Designing a nanobody against an HdeA/HdeB family protein

The binder covered a mostly helical surface of an HdeA/HdeB family protein from Puniceibacterium, where aliphatic and aromatic side chains lay among glutamines and a lysine. Binding was never measured: all structures and outcomes here came from computational prediction.

Target sequence: MKFTMLTALAAFTLTASGALALGQKECDLQGGLVMQVVEARKSGADNGAAAQLVQAGLDGEAQKYGAIVPAVVDWVYTLPEAQLGTAVGDSWVEGCLKQ

Starting nanobody: DVQLVESGGGLVQPGGSLRLSCAYSGSISSRNLMDWYRQAPGKERELVAGIASIAILGADSTNYADSVKGRFTISRDSAKNTVYLQMNSLKPEDTAVYYCNAAPLAGADDGDYWGQGTQVTVSS

Folding the sequences together gives this model.
Amino acid sequence: MKFTMLTALAAFTLTASGALALGQKECDLQGGLVMQVVEARKSGADNGAAAQLVQAGLDGEAQKYGAIVPAVVDWVYTLPEAQLGTAVGDSWVEGCLKQ
Amino acid sequence: DVQLVESGGGLVQPGGSLRLSCAYSGSISSRNLMDWYRQAPGKERELVAGIASIAILGADSTNYADSVKGRFTISRDSAKNTVYLQMNSLKPEDTAVYYCNAAPLAGADDGDYWGQGTQVTVSS
């Protein structure tokens, strides 16, 4: 992984782009937040504990999304346990980009 | 043109109450995240409260900084294009300039919009 990634020489992602669309960046930040909720649930946290844990972990550009955390927690906790994987965050990003 | 204008600040004694308003105009979408921030002298701007209309979930949601939970209430009146911050049980440490922020929740490429701020001073 990182070996090739040093082959990634930091160069490539840089060259392809410093120019992510703002919508993509915002949706990716939100998707990351969603995945934090998924991981909290997988670790055994209940709704309230998950909300507190994810909220406390927000920093940088993601801090502004604190207001969505309670609703995201409620939604993630309705999902079947078998579906708790990276697809949850990916589905959020897909839905976010379509808005 | 998008504009955010805060009002309702002032001088109040400890234990008092104020209601801040953030009137917004122009093309601010109902999909926006509306936040209140504050900045005290010599400190970094901090998030106080936020309210979101979350289209992906069909739900509304709010959140608060721990330091204001139970004392402050954020609300939105979309018919009046206004977000409110009701501040009760004010303390000297609530003294700050309060700013309204509108941020996109989905897909928008405009970035954030900020108001000019309104001063709140809690002092005897």

Residues are numbered sequentially along each chain, without an antibody scheme. Each trial made replacements in the binder and was compared with the working design, the best one up to that point.

Initially, binder L33 (CDR1) and A103 and D112 (CDR3) gathered around target K64. In CDR2, I54, I56 and L57 met target W92, while framework S61 and N63 hydrogen-bonded to the target backbone.

Trial 1. L33I/A103V/A108S was predicted to weaken binding. I33 traded target K64 for I68 while keeping Y65, V103 added Y65 to its K64 contact, and S108 lay clear of the target. The binder shifted, and its N63 lost hydrogen bonds to target Q55 and G66, possibly outweighing the new nonpolar contacts.

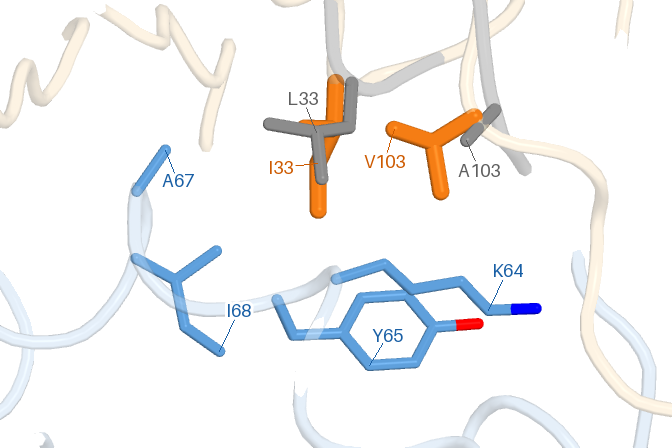
L33I/A103V near target K64, Y65, A67 and I68, with the old binder overlaid on the new pose (old side chains gray, new orange, target blue). Here and below, any dashes link polar atoms that lie close in one sampled model; a bond that most other predictions lack is treated as absent in the text.

Trial 2. L33I/A103V/A106G boosted predicted affinity and became the working design. I33 and V103 made the same contacts as in trial 1, but the binder stayed in place, and G106 only grazed target C96 and Q99, which alanine had pressed against. Binder S61 and N63 gained hydrogen bonds to the backbone of target A71 and A67. The branched side chains may have suited the nonpolar Y65/I68 patch, though no replacement was tested alone.

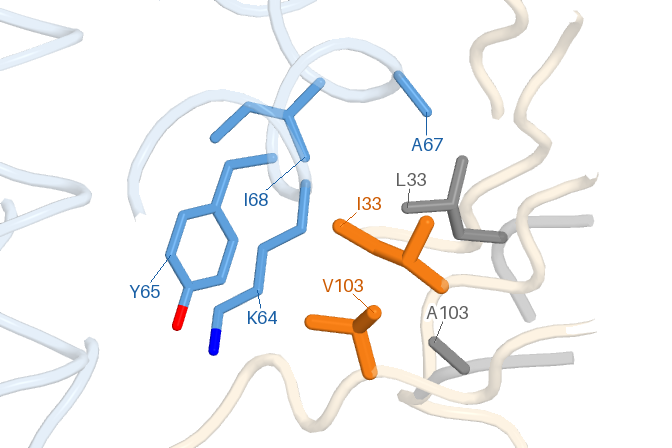
L33I/A103V beside target K64, Y65, A67 and I68.

Trial 3. With I33W, the binder was expected to bind far worse. Isoleucine had nestled against target Y65 and I68, whereas tryptophan yielded no reliable placement of the binder. Its indole ring was probably too large for the space.

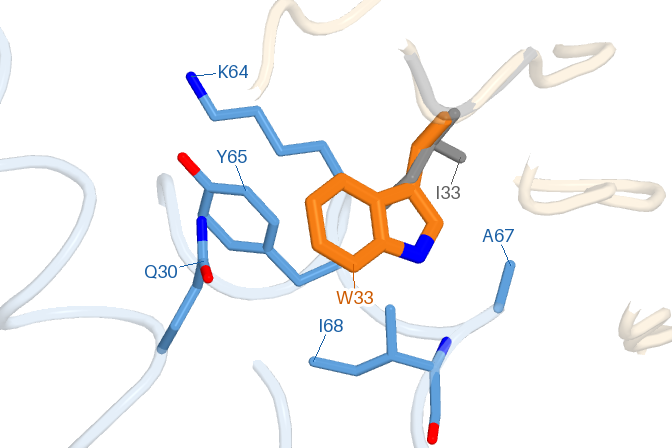
I33W overlaid on the earlier pose, with target Q30, K64, Y65 and I68.

Trial 4. With D35E/V103G/D112S, the binder appeared in the model to bind far less tightly, and its position became uncertain. All three original residues had bordered target K64. Glycine removed the side chain touching K64 and Y65, serine removed the salt-bridging charge, and glutamate lengthened a marginal contact. Their separate costs were unresolved.

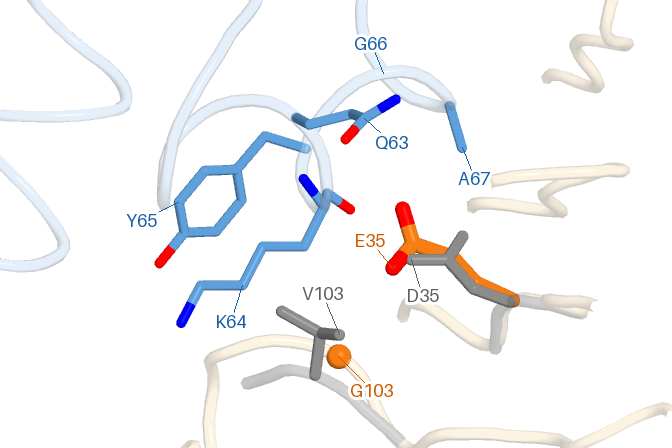
V103G/D35E overlaid on the earlier pose, near target K64, Y65 and A67.

Trial 5. A108S stabilized the modelled complex and was carried forward. This CDR3 position brushed target Q99 before and G23 afterward, which did not explain the gain. The same replacement had been part of the weaker trial 1, so a combination's result could not be assigned to each member.

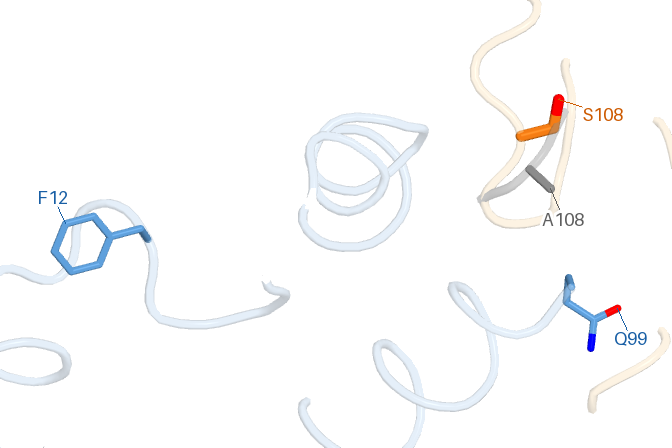
A108S with target F12 and Q99.

Trial 6. With A59V, the binder was predicted to underperform the working design. Either side chain only skimmed target A71, so the extra bulk may have acted indirectly. Binder I54 regained contact with target W92, but L57 lost target V72, and G107 lost its backbone hydrogen bond to target C96.

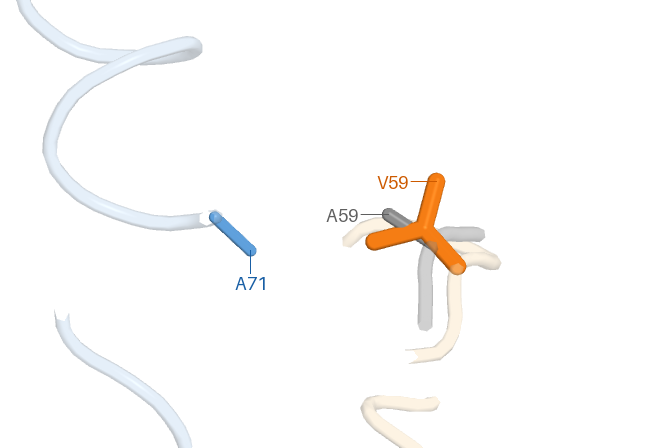
A59V beside target A71.

Trial 7. D35K/I56T/L57I was predicted to weaken binding greatly, leaving no dependable complex. Binder I56 had covered target W92, G95 and C96, and L57 had lain among A71, V72, W75 and W92. Shortening one and rebranching the other may have spoiled that fit, while K35 could have repelled target K64.

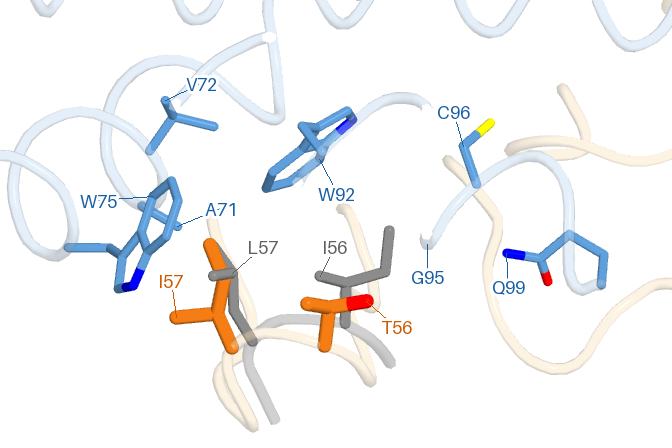
L57I/I56T with target A71, V72, W75, W92, G95 and C96.

Trial 8. G50S/L105T/D112V severely compromised predicted affinity, and the binder could not be placed with confidence. Threonine offered less nonpolar surface than L105, which had touched target I68 and hydrogen-bonded through its backbone to Q30. Valine could not form the salt bridge to target K64, and S50 added bulk near target A67. Any of these could have contributed.

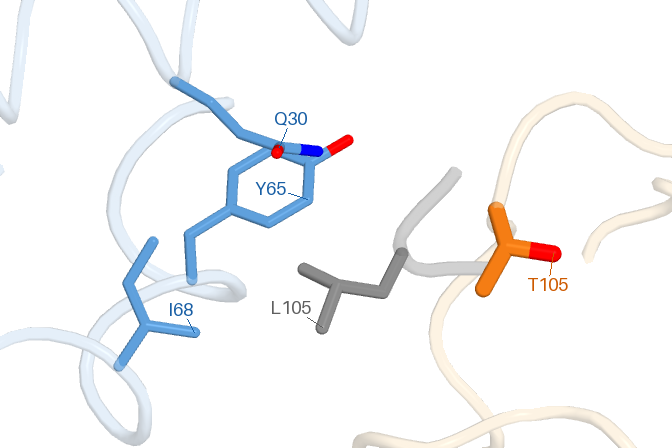
L105T overlaid on the earlier pose, with target Q30, Y65 and I68.

Trial 9. With L57N/S108W/D112Q, the modelled binder bound far worse. Polar N57 left the hydrophobic patch around target W75 and W92, neutral Q112 lost the salt bridge to target K64, and W108 merely brushed target Q99. The binder moved and its I56 also lost its contacts, suggesting that important anchors had gone.

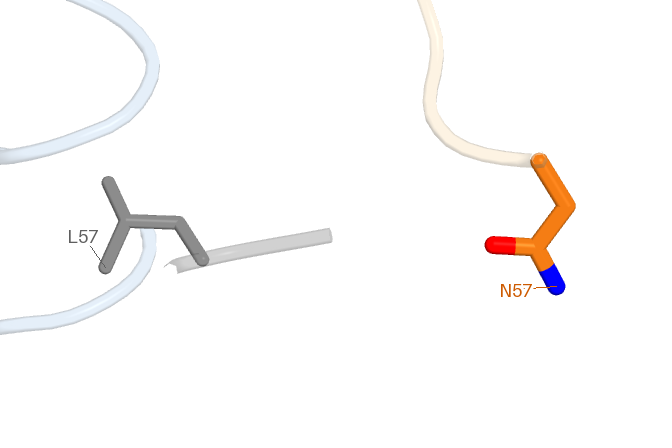
L57N, with the old binder overlaid on the new pose and no target residue near enough to draw.

Trial 10. With R31K/D109S/D112P, the binder was expected to bind less tightly. K31 (CDR1) lost arginine's hydrogen bond to target Q99, and P112 lost the salt bridge to target K64, while S109 kept aspartate's contact with target L22. The two lost polar interactions were plausible causes.

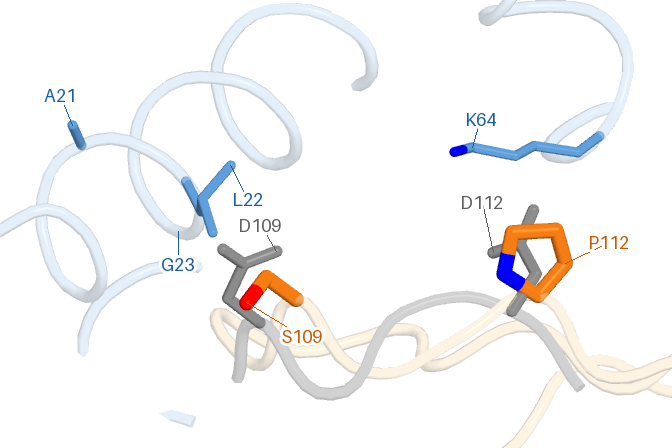
D109S/D112P with target A21, L22, G23 and K64.

Trial 11. I51V/P104K strongly destabilized the predicted complex. Position 51 stayed at the fringe of target A67, while position 104 went from skimming target Q30 and Y65 to skimming E26. The binder shifted, and its L105 lost both target I68 and the hydrogen bond to Q30. Proline's rigidity may have been holding CDR3 in shape.

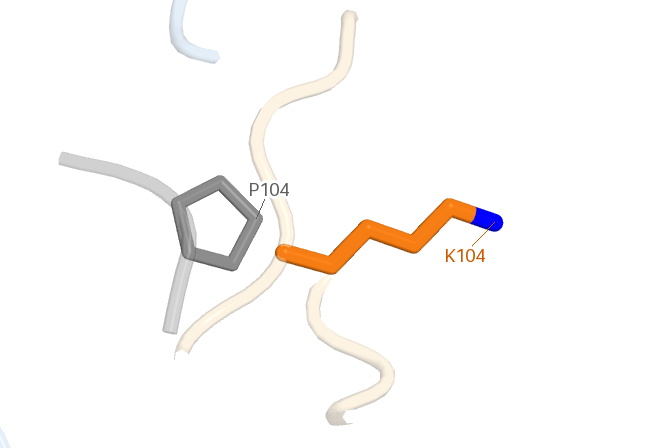
P104K, with the old binder overlaid on the new pose and no target residue near enough to draw.

Trial 12. With L57Y/L105G/G106Y, the binder fell far below the working design in predicted binding. Y57 hydrogen-bonded to target D74 but abandoned V72, W75 and W92, and G105 lost target Q30 and I68. Y106 reached target L20, L97 and Q99 in a shifted pose that also disengaged binder I56. The new aromatic contacts apparently could not compensate.

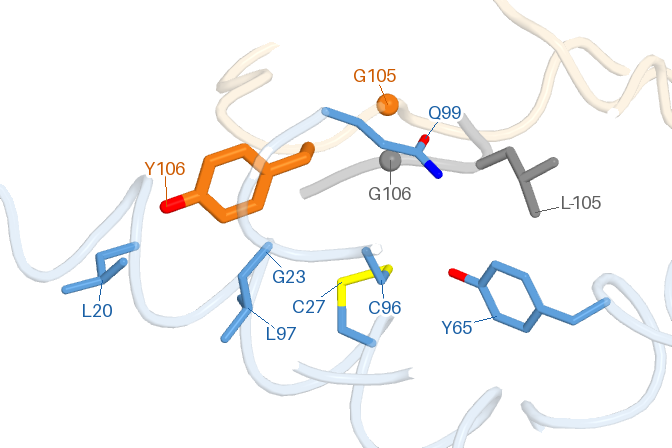
G106Y/L105G with target L20, Y65, L97 and Q99.

Trial 13. S108T was predicted to weaken binding. Threonine, like serine, hardly reached target G23, so the contacts did not explain the cost of its extra methyl group.

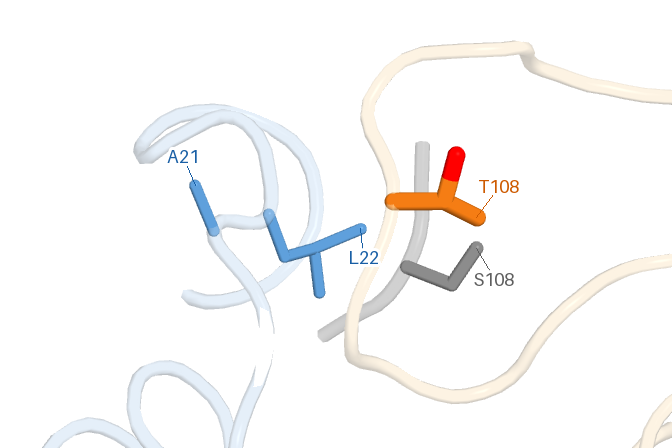
S108T near target A21 and L22.

Trial 14. A55P/I56R greatly boosted predicted affinity, and both replacements were kept. R56 gave up target C96 but still lay against W92 and G95, and added a hydrogen bond to the W92 backbone. Arginine's long stem can cover a nonpolar surface while its tip donates hydrogen bonds. P55 lost alanine's faint contact with target Q99 but may have stiffened CDR2, so neither replacement could take sole credit.

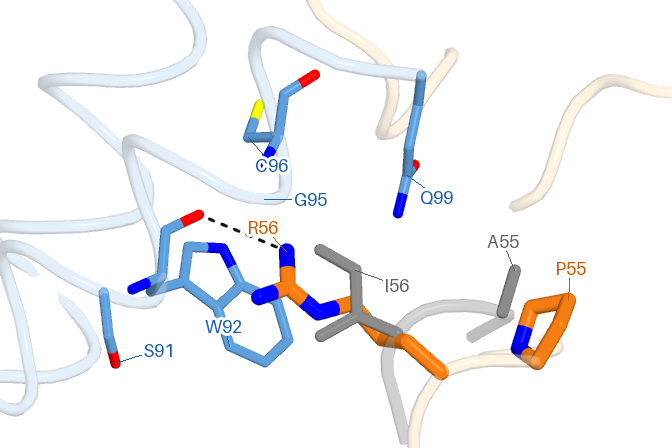
I56R/A55P with target S91, W92, G95, C96 and Q99.

Trial 15. With A52V/G107T, the binder was expected to bind far worse. V52 (CDR2) kept alanine's contacts with target A67 and I68. T107 exchanged glycine's backbone hydrogen bond to target C96 for bonds to L97 and Q99. Binder L57, S61 and L105 lost target V72, P70 and I68 respectively, suggesting that the added bulk disturbed the wider fit.

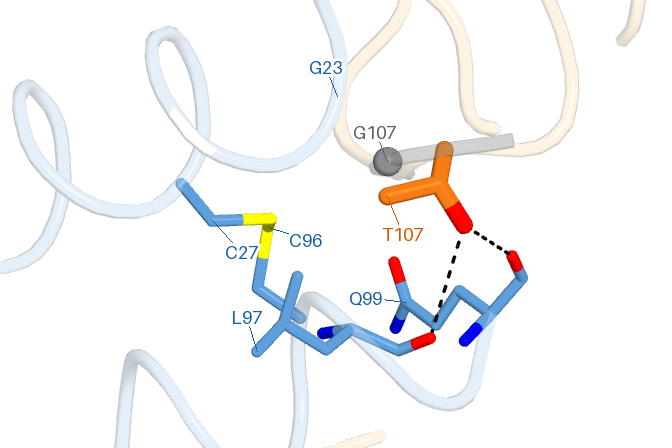
G107T with target G23, C27, C96, L97 and Q99.

Trial 16. With G111S, the modelled binder bound about as tightly as before, and the working design was retained. Neither residue at this CDR3 position engaged the target consistently. Small gains at target L22 and G23 may have offset a looser fit between binder D112 and target K64.

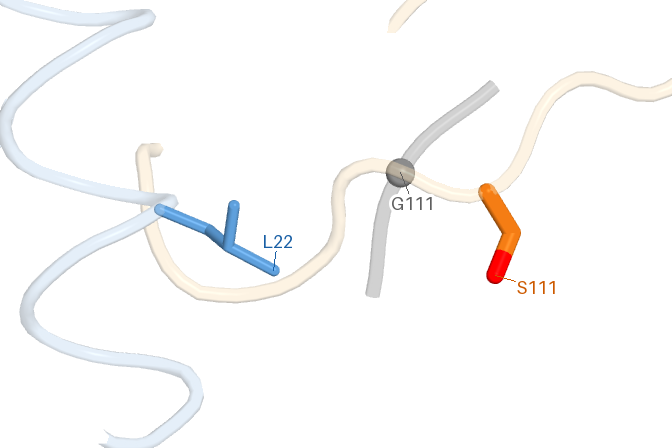
G111S near target L22.

The best design came from trial 14. It carried L33I/A55P/I56R/A103V/A106G/A108S and was predicted to bind far better than the starting nanobody, with a confidently modelled interface.

Final sequence: DVQLVESGGGLVQPGGSLRLSCAYSGSISSRNIMDWYRQAPGKERELVAGIASIPRLGADSTNYADSVKGRFTISRDSAKNTVYLQMNSLKPEDTAVYYCNAVPLGGSDDGDYWGQGTQVTVSS

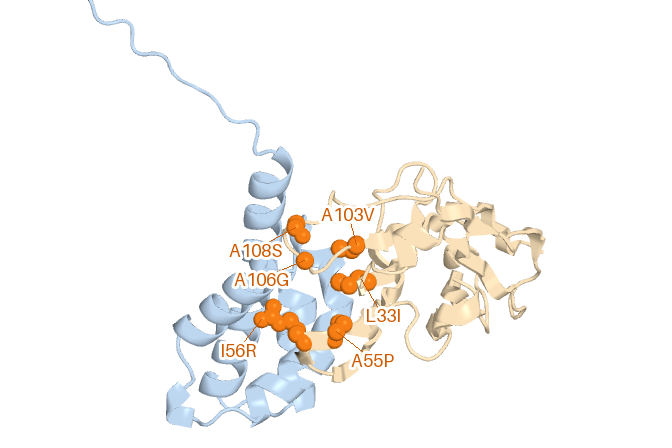
The final complex, with the target pale blue, the binder pale orange and side chains changed from the start as orange spheres.

For this target, the predictions favored moderately sized aliphatic side chains at binder 33, 103 and 105 around target K64, Y65 and I68, and leucine at 57 against target A71, V72, W75 and W92. They favored arginine at 56, together with proline at 55, for covering target W92 and bonding to its backbone. Aspartate at 112 supplied the charge opposite target K64, while binder S61, N63, Y64, L105 and G107 provided hydrogen bonds involving backbone atoms. Small residues suited positions 59 and 106 to 108.

The predictions argued against tryptophan at 33, valine at 59 and threonine at 108, each tested alone. Every variant that replaced L57, P104, L105, G107 or D112 also fared worse, although those warnings rested on combined replacements.